Student: The target is a DUF3168 domain-containing protein from Tepidamorphaceae. Its sequence is: MSAALALQAALFAALKADAPLAALVGTAVYDGAPQDGGFPHVTLADLASLDHSDTGGDGEEHFATFLVWSRDGGRRQALEILGAMTAVLDEAALSLTGHSLIDLRVERTEARRQSDGRTWRGLMRLRAVTEMA

The starting minibinder is: DRDVYALLDEIARVADEERKRLGLPAEPFDAAIKKIRAEIEKNGGEMSRRAMLRFLREFFNAARNSPDGEKYKIVHRKLTDLVYRFYQ

All structures and binding outcomes here are computed predictions, with nothing measured in the lab. What does R54K/R64E do to the binder?

Tutor: Predicted affinity decreases. In helix 3, Lys54 preserves the arginine's salt bridge to target Glu131 and its contact with Ile102. Glu64, however, loses Arg64's hydrogen bond to the backbone of target Glu91. An acid may be unwelcome beside that glutamate, though the swaps are not separated. The starting design remains the incumbent, the best so far, on which each mutant is built.

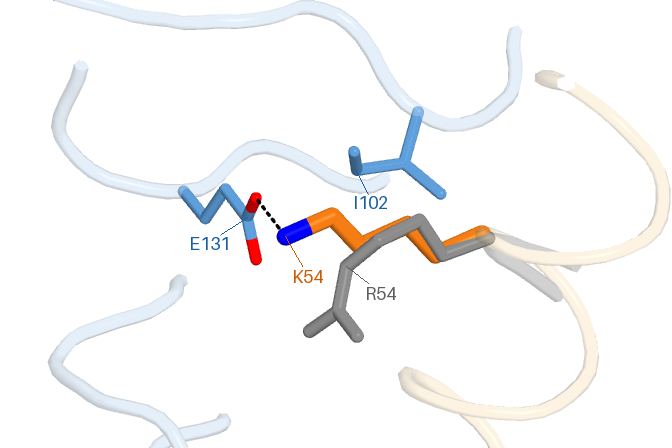
R54K near target Ile102 and Glu131, with the old side chain gray, the new one orange and target residues blue. Each close-up shows one of several predicted models, with close polar atoms joined by dashes; only those that persist from model to model count as bonds in the text.

Student: What about L53F/H76Y/D81S?

Tutor: Predicted affinity decreases sharply, and the binder cannot be placed reliably. In the incumbent's helix 4, His76 hydrogen-bonds to target Glu91 and Asp81 pairs with target Arg105. Serine cannot supply that charge, and Phe53 may crowd the interface, but no single swap can be blamed.

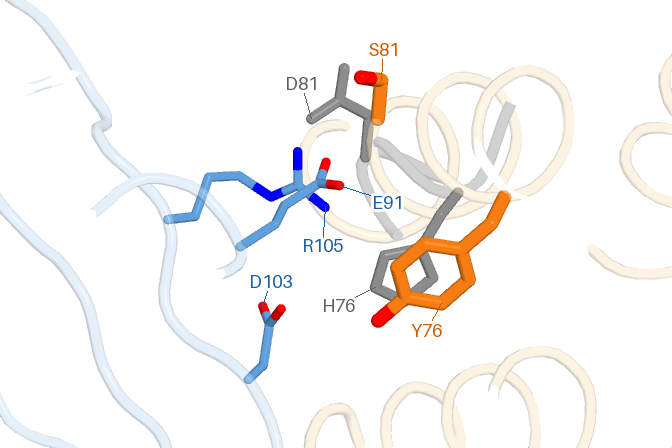
H76Y and D81S with target Glu91, Asp103 and Arg105.

Student: And T80W/D81W/Y84E?

Tutor: There is a large decrease in predicted affinity, with no dependable model of the complex. The original Thr80, Asp81 and Tyr84 all engage Arg105 on a target strand, by hydrogen bond, salt bridge and packing respectively. Adding bulky tryptophans while removing the tyrosine ring plausibly disrupts the whole cluster.

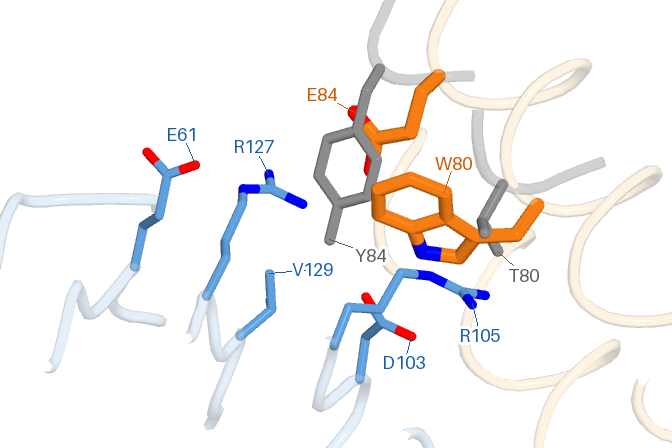
Y84E and T80W with target Asp103, Arg105 and Arg127.

Student: How does S48M/R57K fare?

Tutor: It decreases predicted affinity. Met48, in the loop before helix 3, still rests against target Asp54 but lacks serine's hydrogen bond. Lys57 keeps the bond to the target backbone at Leu101 and loses the one at Ala92. Either polar loss could contribute.

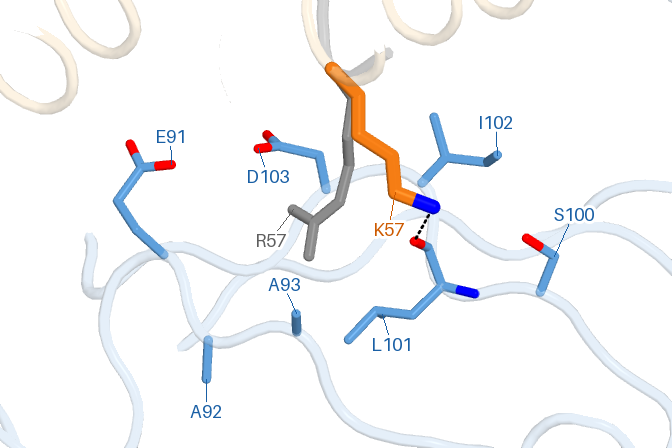
R57K with target Ala92, Leu101 and Ile102.

Student: What happens with L53I alone?

Tutor: Predicted affinity decreases. Leu53, in helix 3, only grazes target Ile102 and Val129, whereas isoleucine sits against Ile102 and Asp103. Binder Thr80 also loses its hydrogen bond to target Arg105. The contacts give no clear explanation, though a side chain that branches next to the backbone may suit this helix less well.

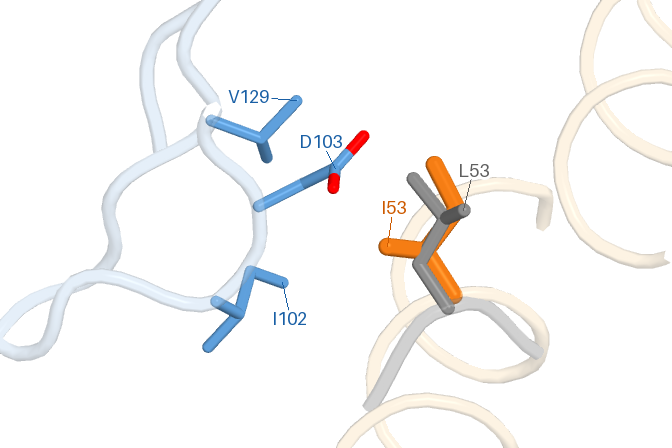
L53I with target Ile102, Asp103 and Val129.

Student: What about L53K/R54Q/R77S?

Tutor: Predicted affinity decreases steeply, and the binding arrangement becomes uncertain. Binder Arg54 normally pairs with target Glu131, while binder Arg77 pairs with target Asp90 and bonds to the backbone of Val106. The mutant removes both charges and puts a lysine near hydrophobic target residues, any of which could hurt.

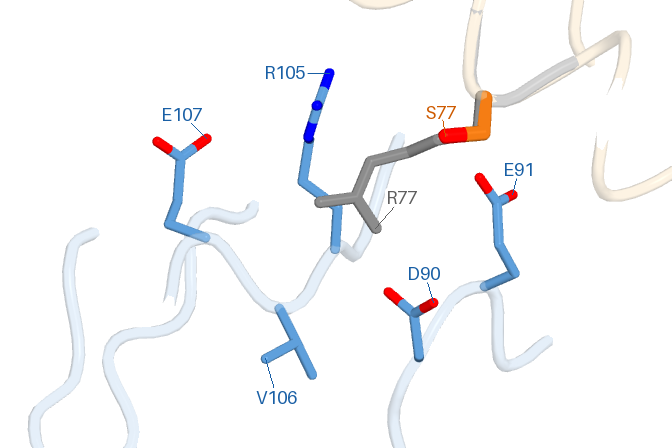
R77S overlaid on the incumbent's pose, with target Asp90, Arg105 and Val106.

Student: And R54L/T80I/D81Q?

Tutor: This gives a large decrease in predicted affinity and no trustworthy placement. The new side chains cannot reproduce the salt bridges from binder Arg54 to target Glu131 or from binder Asp81 to target Arg105. Losing charge pairing on both helices is a likely cause.

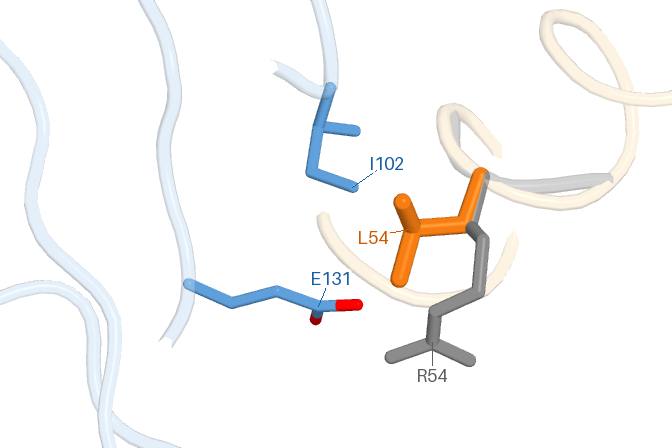
R54L overlaid on the incumbent's pose, with target Ile102 and Glu131.

Student: What does Y84H do by itself?

Tutor: Predicted affinity decreases greatly. Binder Tyr84 hydrogen-bonds to target Asp103 and lies against Asp103, Arg105 and Arg127. Histidine bonds to both Asp103 and Arg127, but retains packing only with Arg127. That suggests the larger ring's coverage of the target strands matters, and hydrogen bonding cannot replace it.

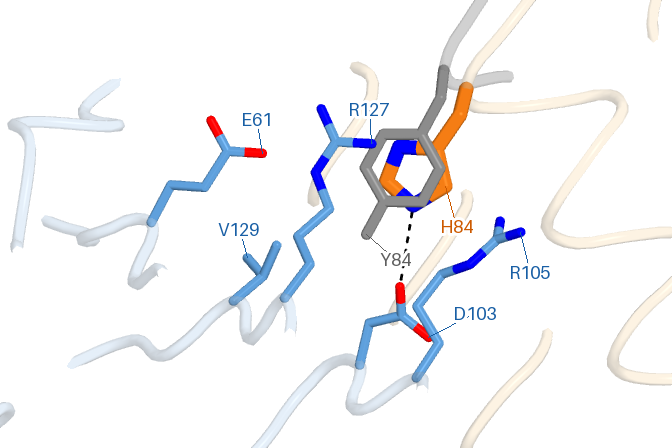
Y84H with target Asp103, Arg105 and Arg127.

Student: How about K42A/R50L/H76Y?

Tutor: Predicted affinity increases, making this the incumbent. Leu50, in helix 3, gives up arginine's network, including salt bridges to target Asp54 and Glu131, and simply leans on Glu131. Tyr76 stays against target Glu91 but hydrogen-bonds to Asp103 instead. Binder Leu53 and Tyr84 now both settle onto target Val129, perhaps reflecting a closer fit. Position 42, in helix 2, has no lasting target contact in either form. The credit belongs to the combination.

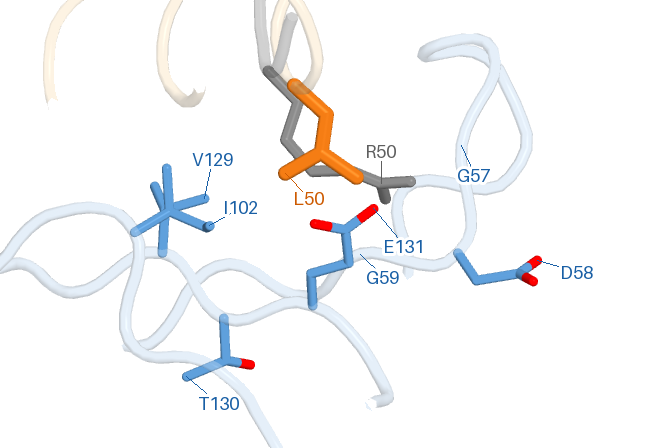
R50L with target Gly59, Val129 and Glu131.

Student: What does K73N/D81E do on that background?

Tutor: It sharply decreases predicted affinity, leaving the binder's position unresolved. Asn73, in helix 4, cannot keep lysine's salt bridge to target Asp90. Glu81 retains aspartate's charge, but its extra length may fit target Arg105 poorly. Either or both could be responsible.

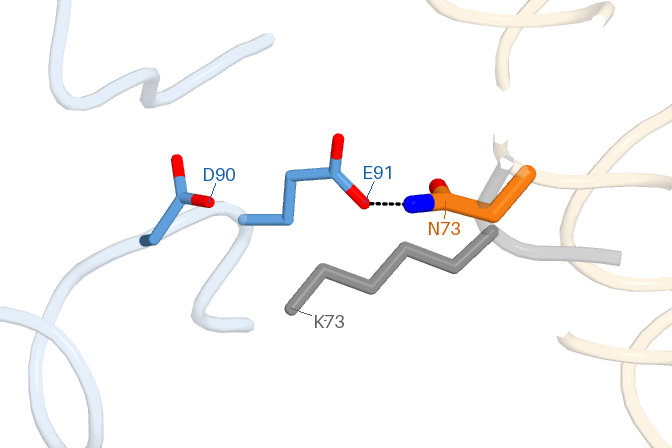
K73N with target Asp90 and Glu91.

Student: And R49K/R57S?

Tutor: Predicted affinity increases, and both swaps are carried forward. Lys49 keeps the salt bridge to target Glu61 while dropping a hydrogen bond to His52. Ser57 still touches target Ile102 but gives up arginine's backbone bonds and its salt bridges to Glu91 and Asp103. Binder Tyr76 gains packing against target Asp103, so a smaller neighbour may give the ring room, though neither swap is tested alone.

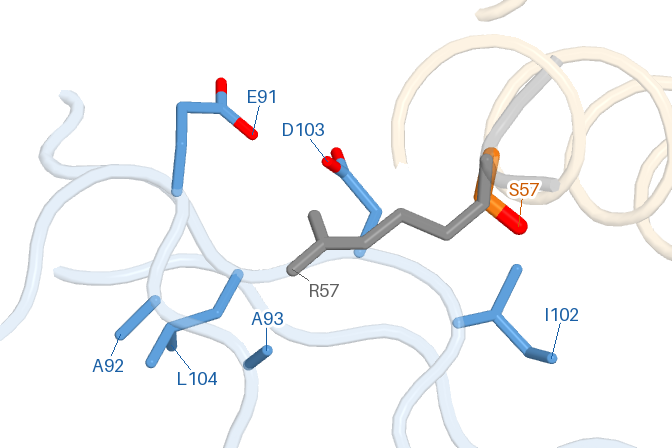
R57S with target Glu91, Ile102 and Asp103.

Student: What about R64M/Y84Q?

Tutor: A large decrease in predicted affinity follows, without a reliable complex. Methionine cannot make Arg64's side-chain bond to the backbone of target Glu91. Glutamine lacks the ring that covers target Arg105, Arg127 and Val129. This fits the lesson of Y84H, although Met64 may contribute too.

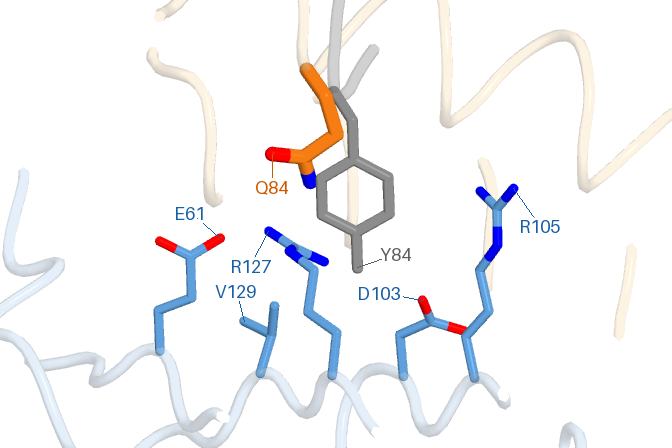
Y84Q with target Asp103, Arg105, Arg127 and Val129.

Student: How does L50N fare?

Tutor: Predicted affinity decreases substantially. The incumbent's Leu50 nestles against target Thr55 and Glu131, while asparagine only skims the surface around Glu131. Binder Ser57 also loses its packing with target Ile102, and binder Tyr76 with target Asp103. Leucine's nonpolar bulk may therefore help seat the wider interface.

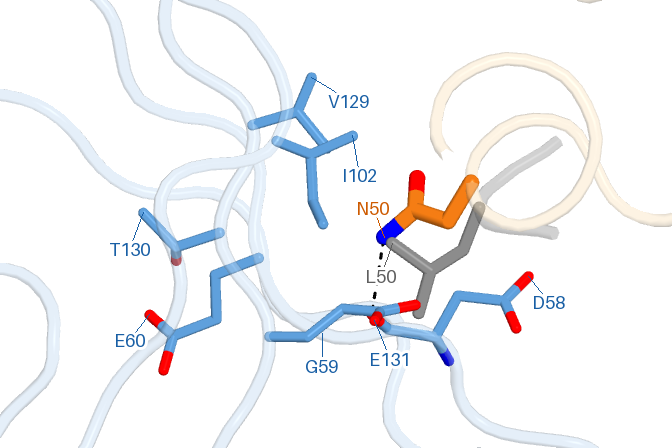
L50N with target Gly59, Ile102, Val129 and Glu131.

Student: And L50I/L53Y/D81P?

Tutor: Predicted affinity decreases heavily, and no credible binding geometry emerges. Proline removes the salt bridge to target Arg105 and probably distorts helix 4. Tyrosine may be too large where Leu53 meets target Val129. Isoleucine's own effect at binder position 50 cannot be read from this mutant.

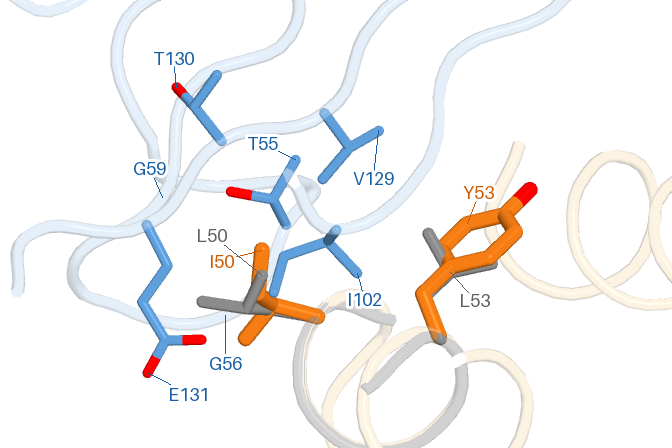
L50I and L53Y overlaid on the incumbent's pose, with target Thr55, Ile102, Val129 and Glu131.

Student: What does L50R/Y76H do?

Tutor: Restoring these starting residues decreases predicted affinity markedly. Arg50 regains salt bridges to target Asp54 and Glu131, along with backbone hydrogen bonds. His76 bonds to target Glu91 again, and the tyrosine's contacts with Asp103 disappear. A rich polar network is no guarantee, perhaps because charged groups must shed water to form it. The predictions prefer Leu50 and Tyr76 as a pair.

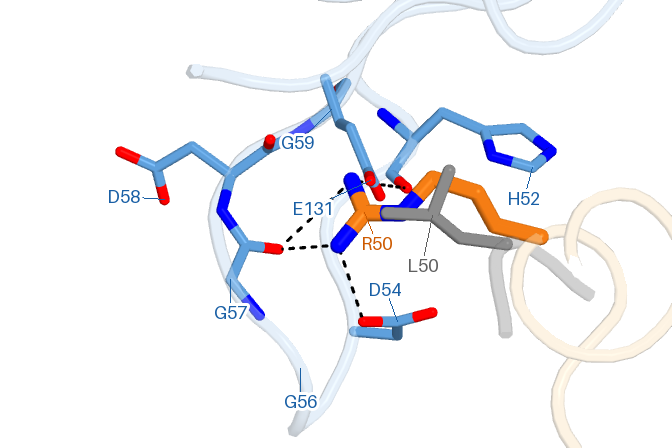
L50R with target His52, Asp54, Gly57 and Glu131.

Student: What about F60L?

Tutor: Predicted affinity is essentially unchanged, so the incumbent keeps Phe60. This helix 3 ring only brushes target Glu91, and leucine makes no persistent contact. A few neighbouring contacts shift, but the ring itself seems to add little.

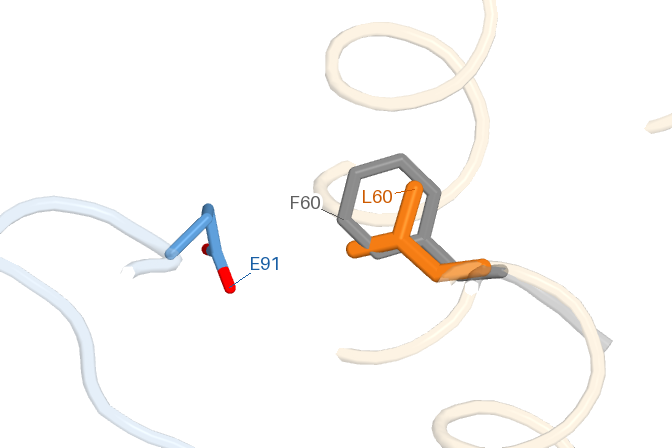
F60L with target Glu91.

Student: How about K49T/R54Y/Y76R?

Tutor: Predicted affinity decreases strongly, and the new contacts are too uncertain to describe. The helix 3 swaps remove the positive partners of target Glu61 and Glu131, while Arg76 replaces the ring lying against target Glu91 and Asp103. Any of these could explain it.

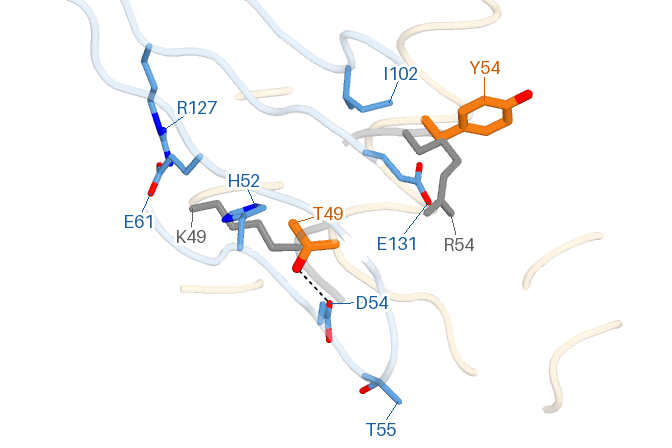
K49T and R54Y with target Glu61, Arg127 and Glu131.

Student: And S48N?

Tutor: Predicted affinity holds about level, and Ser48 stays. In the incumbent, this loop serine has only a glancing contact with target Thr55. Asparagine is similarly distant from target Asp54 and Thr55, so either small polar residue appears acceptable.

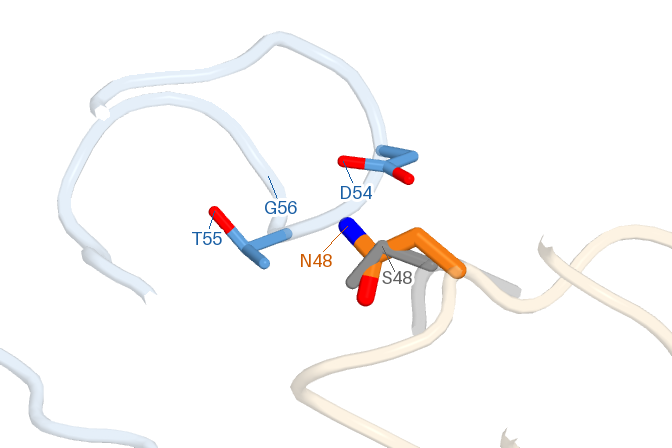
S48N with target Asp54, Thr55 and Gly56.

Student: What does Q88D do?

Tutor: It increases predicted affinity and becomes the incumbent. Gln88, at the binder's C-terminus, has no stable partner, whereas aspartate forms a salt bridge with target Arg127. That pairing apparently outweighs the nearby negative charge of target Glu61 and the loss of binder Thr80's hydrogen bond to target Arg105.

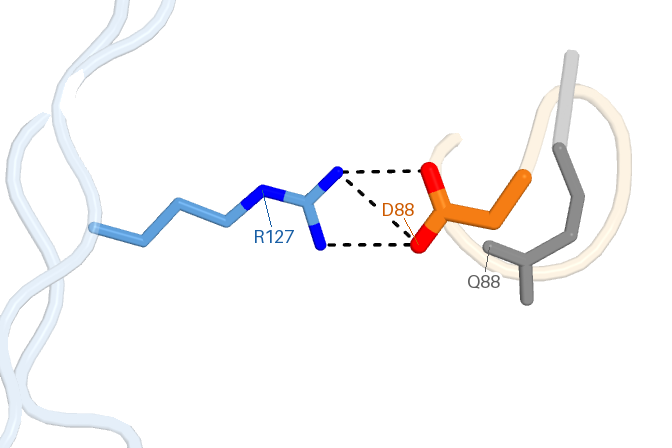
Q88D with target Arg127.

Student: Which design is best overall?

Tutor: The one carrying K42A/R49K/R50L/R57S/H76Y/Q88D. Its predicted affinity is far above the starting design's, and its interface is modelled with confidence. Its sequence is: DRDVYALLDEIARVADEERKRLGLPAEPFDAAIKKIRAEIEANGGEMSKLAMLRFLSEFFNAARNSPDGEKYKIVYRKLTDLVYRFYD

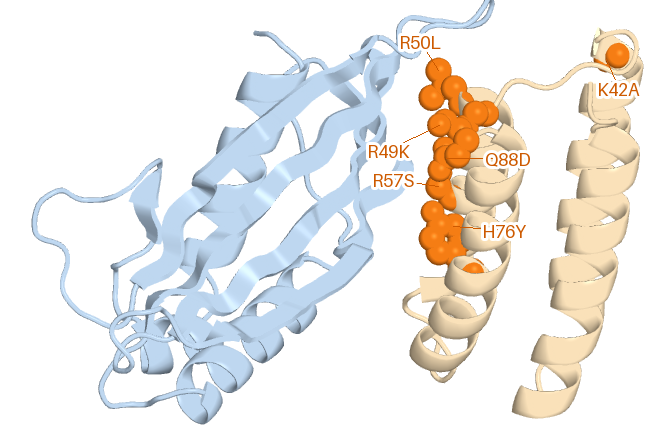
The whole final complex, with the target pale blue, the binder pale orange and side chains that differ from the start as orange spheres.

Student: So what does this target want from a binder?

Tutor: The predictions favor close packing from helices 3 and 4, surrounded by matched charges. For packing, they favor leucine at binder position 50 against target Glu131, and leucine at 53 against target Val129. Tyrosines at binder positions 76 and 84 both hydrogen-bond to target Asp103 while their rings cover neighbouring side chains. A small serine at 57 suits this arrangement, at least together with Lys49.

For charge, the favored design pairs binder Lys49 with target Glu61, binder Arg54 with target Glu131, and binder Lys73 and Arg77 with the target's acidic loop at Asp90 and Glu91. Binder Arg64 bonds to that loop's backbone. Binder Asp81 and Asp88 meet target Arg105 and Arg127. Of these charges, only Asp88 is tested by a single swap.

The predictions argue against histidine at binder position 84, asparagine at 50 and isoleucine at 53. They also disfavor returning to Arg50 with His76, and combinations that strip charge from 54, 64, 73, 77 or 81. Positions 48 and 60 tolerate the mild swaps tried singly. Overall, how well a side chain fits appears to matter more than how many polar contacts it makes.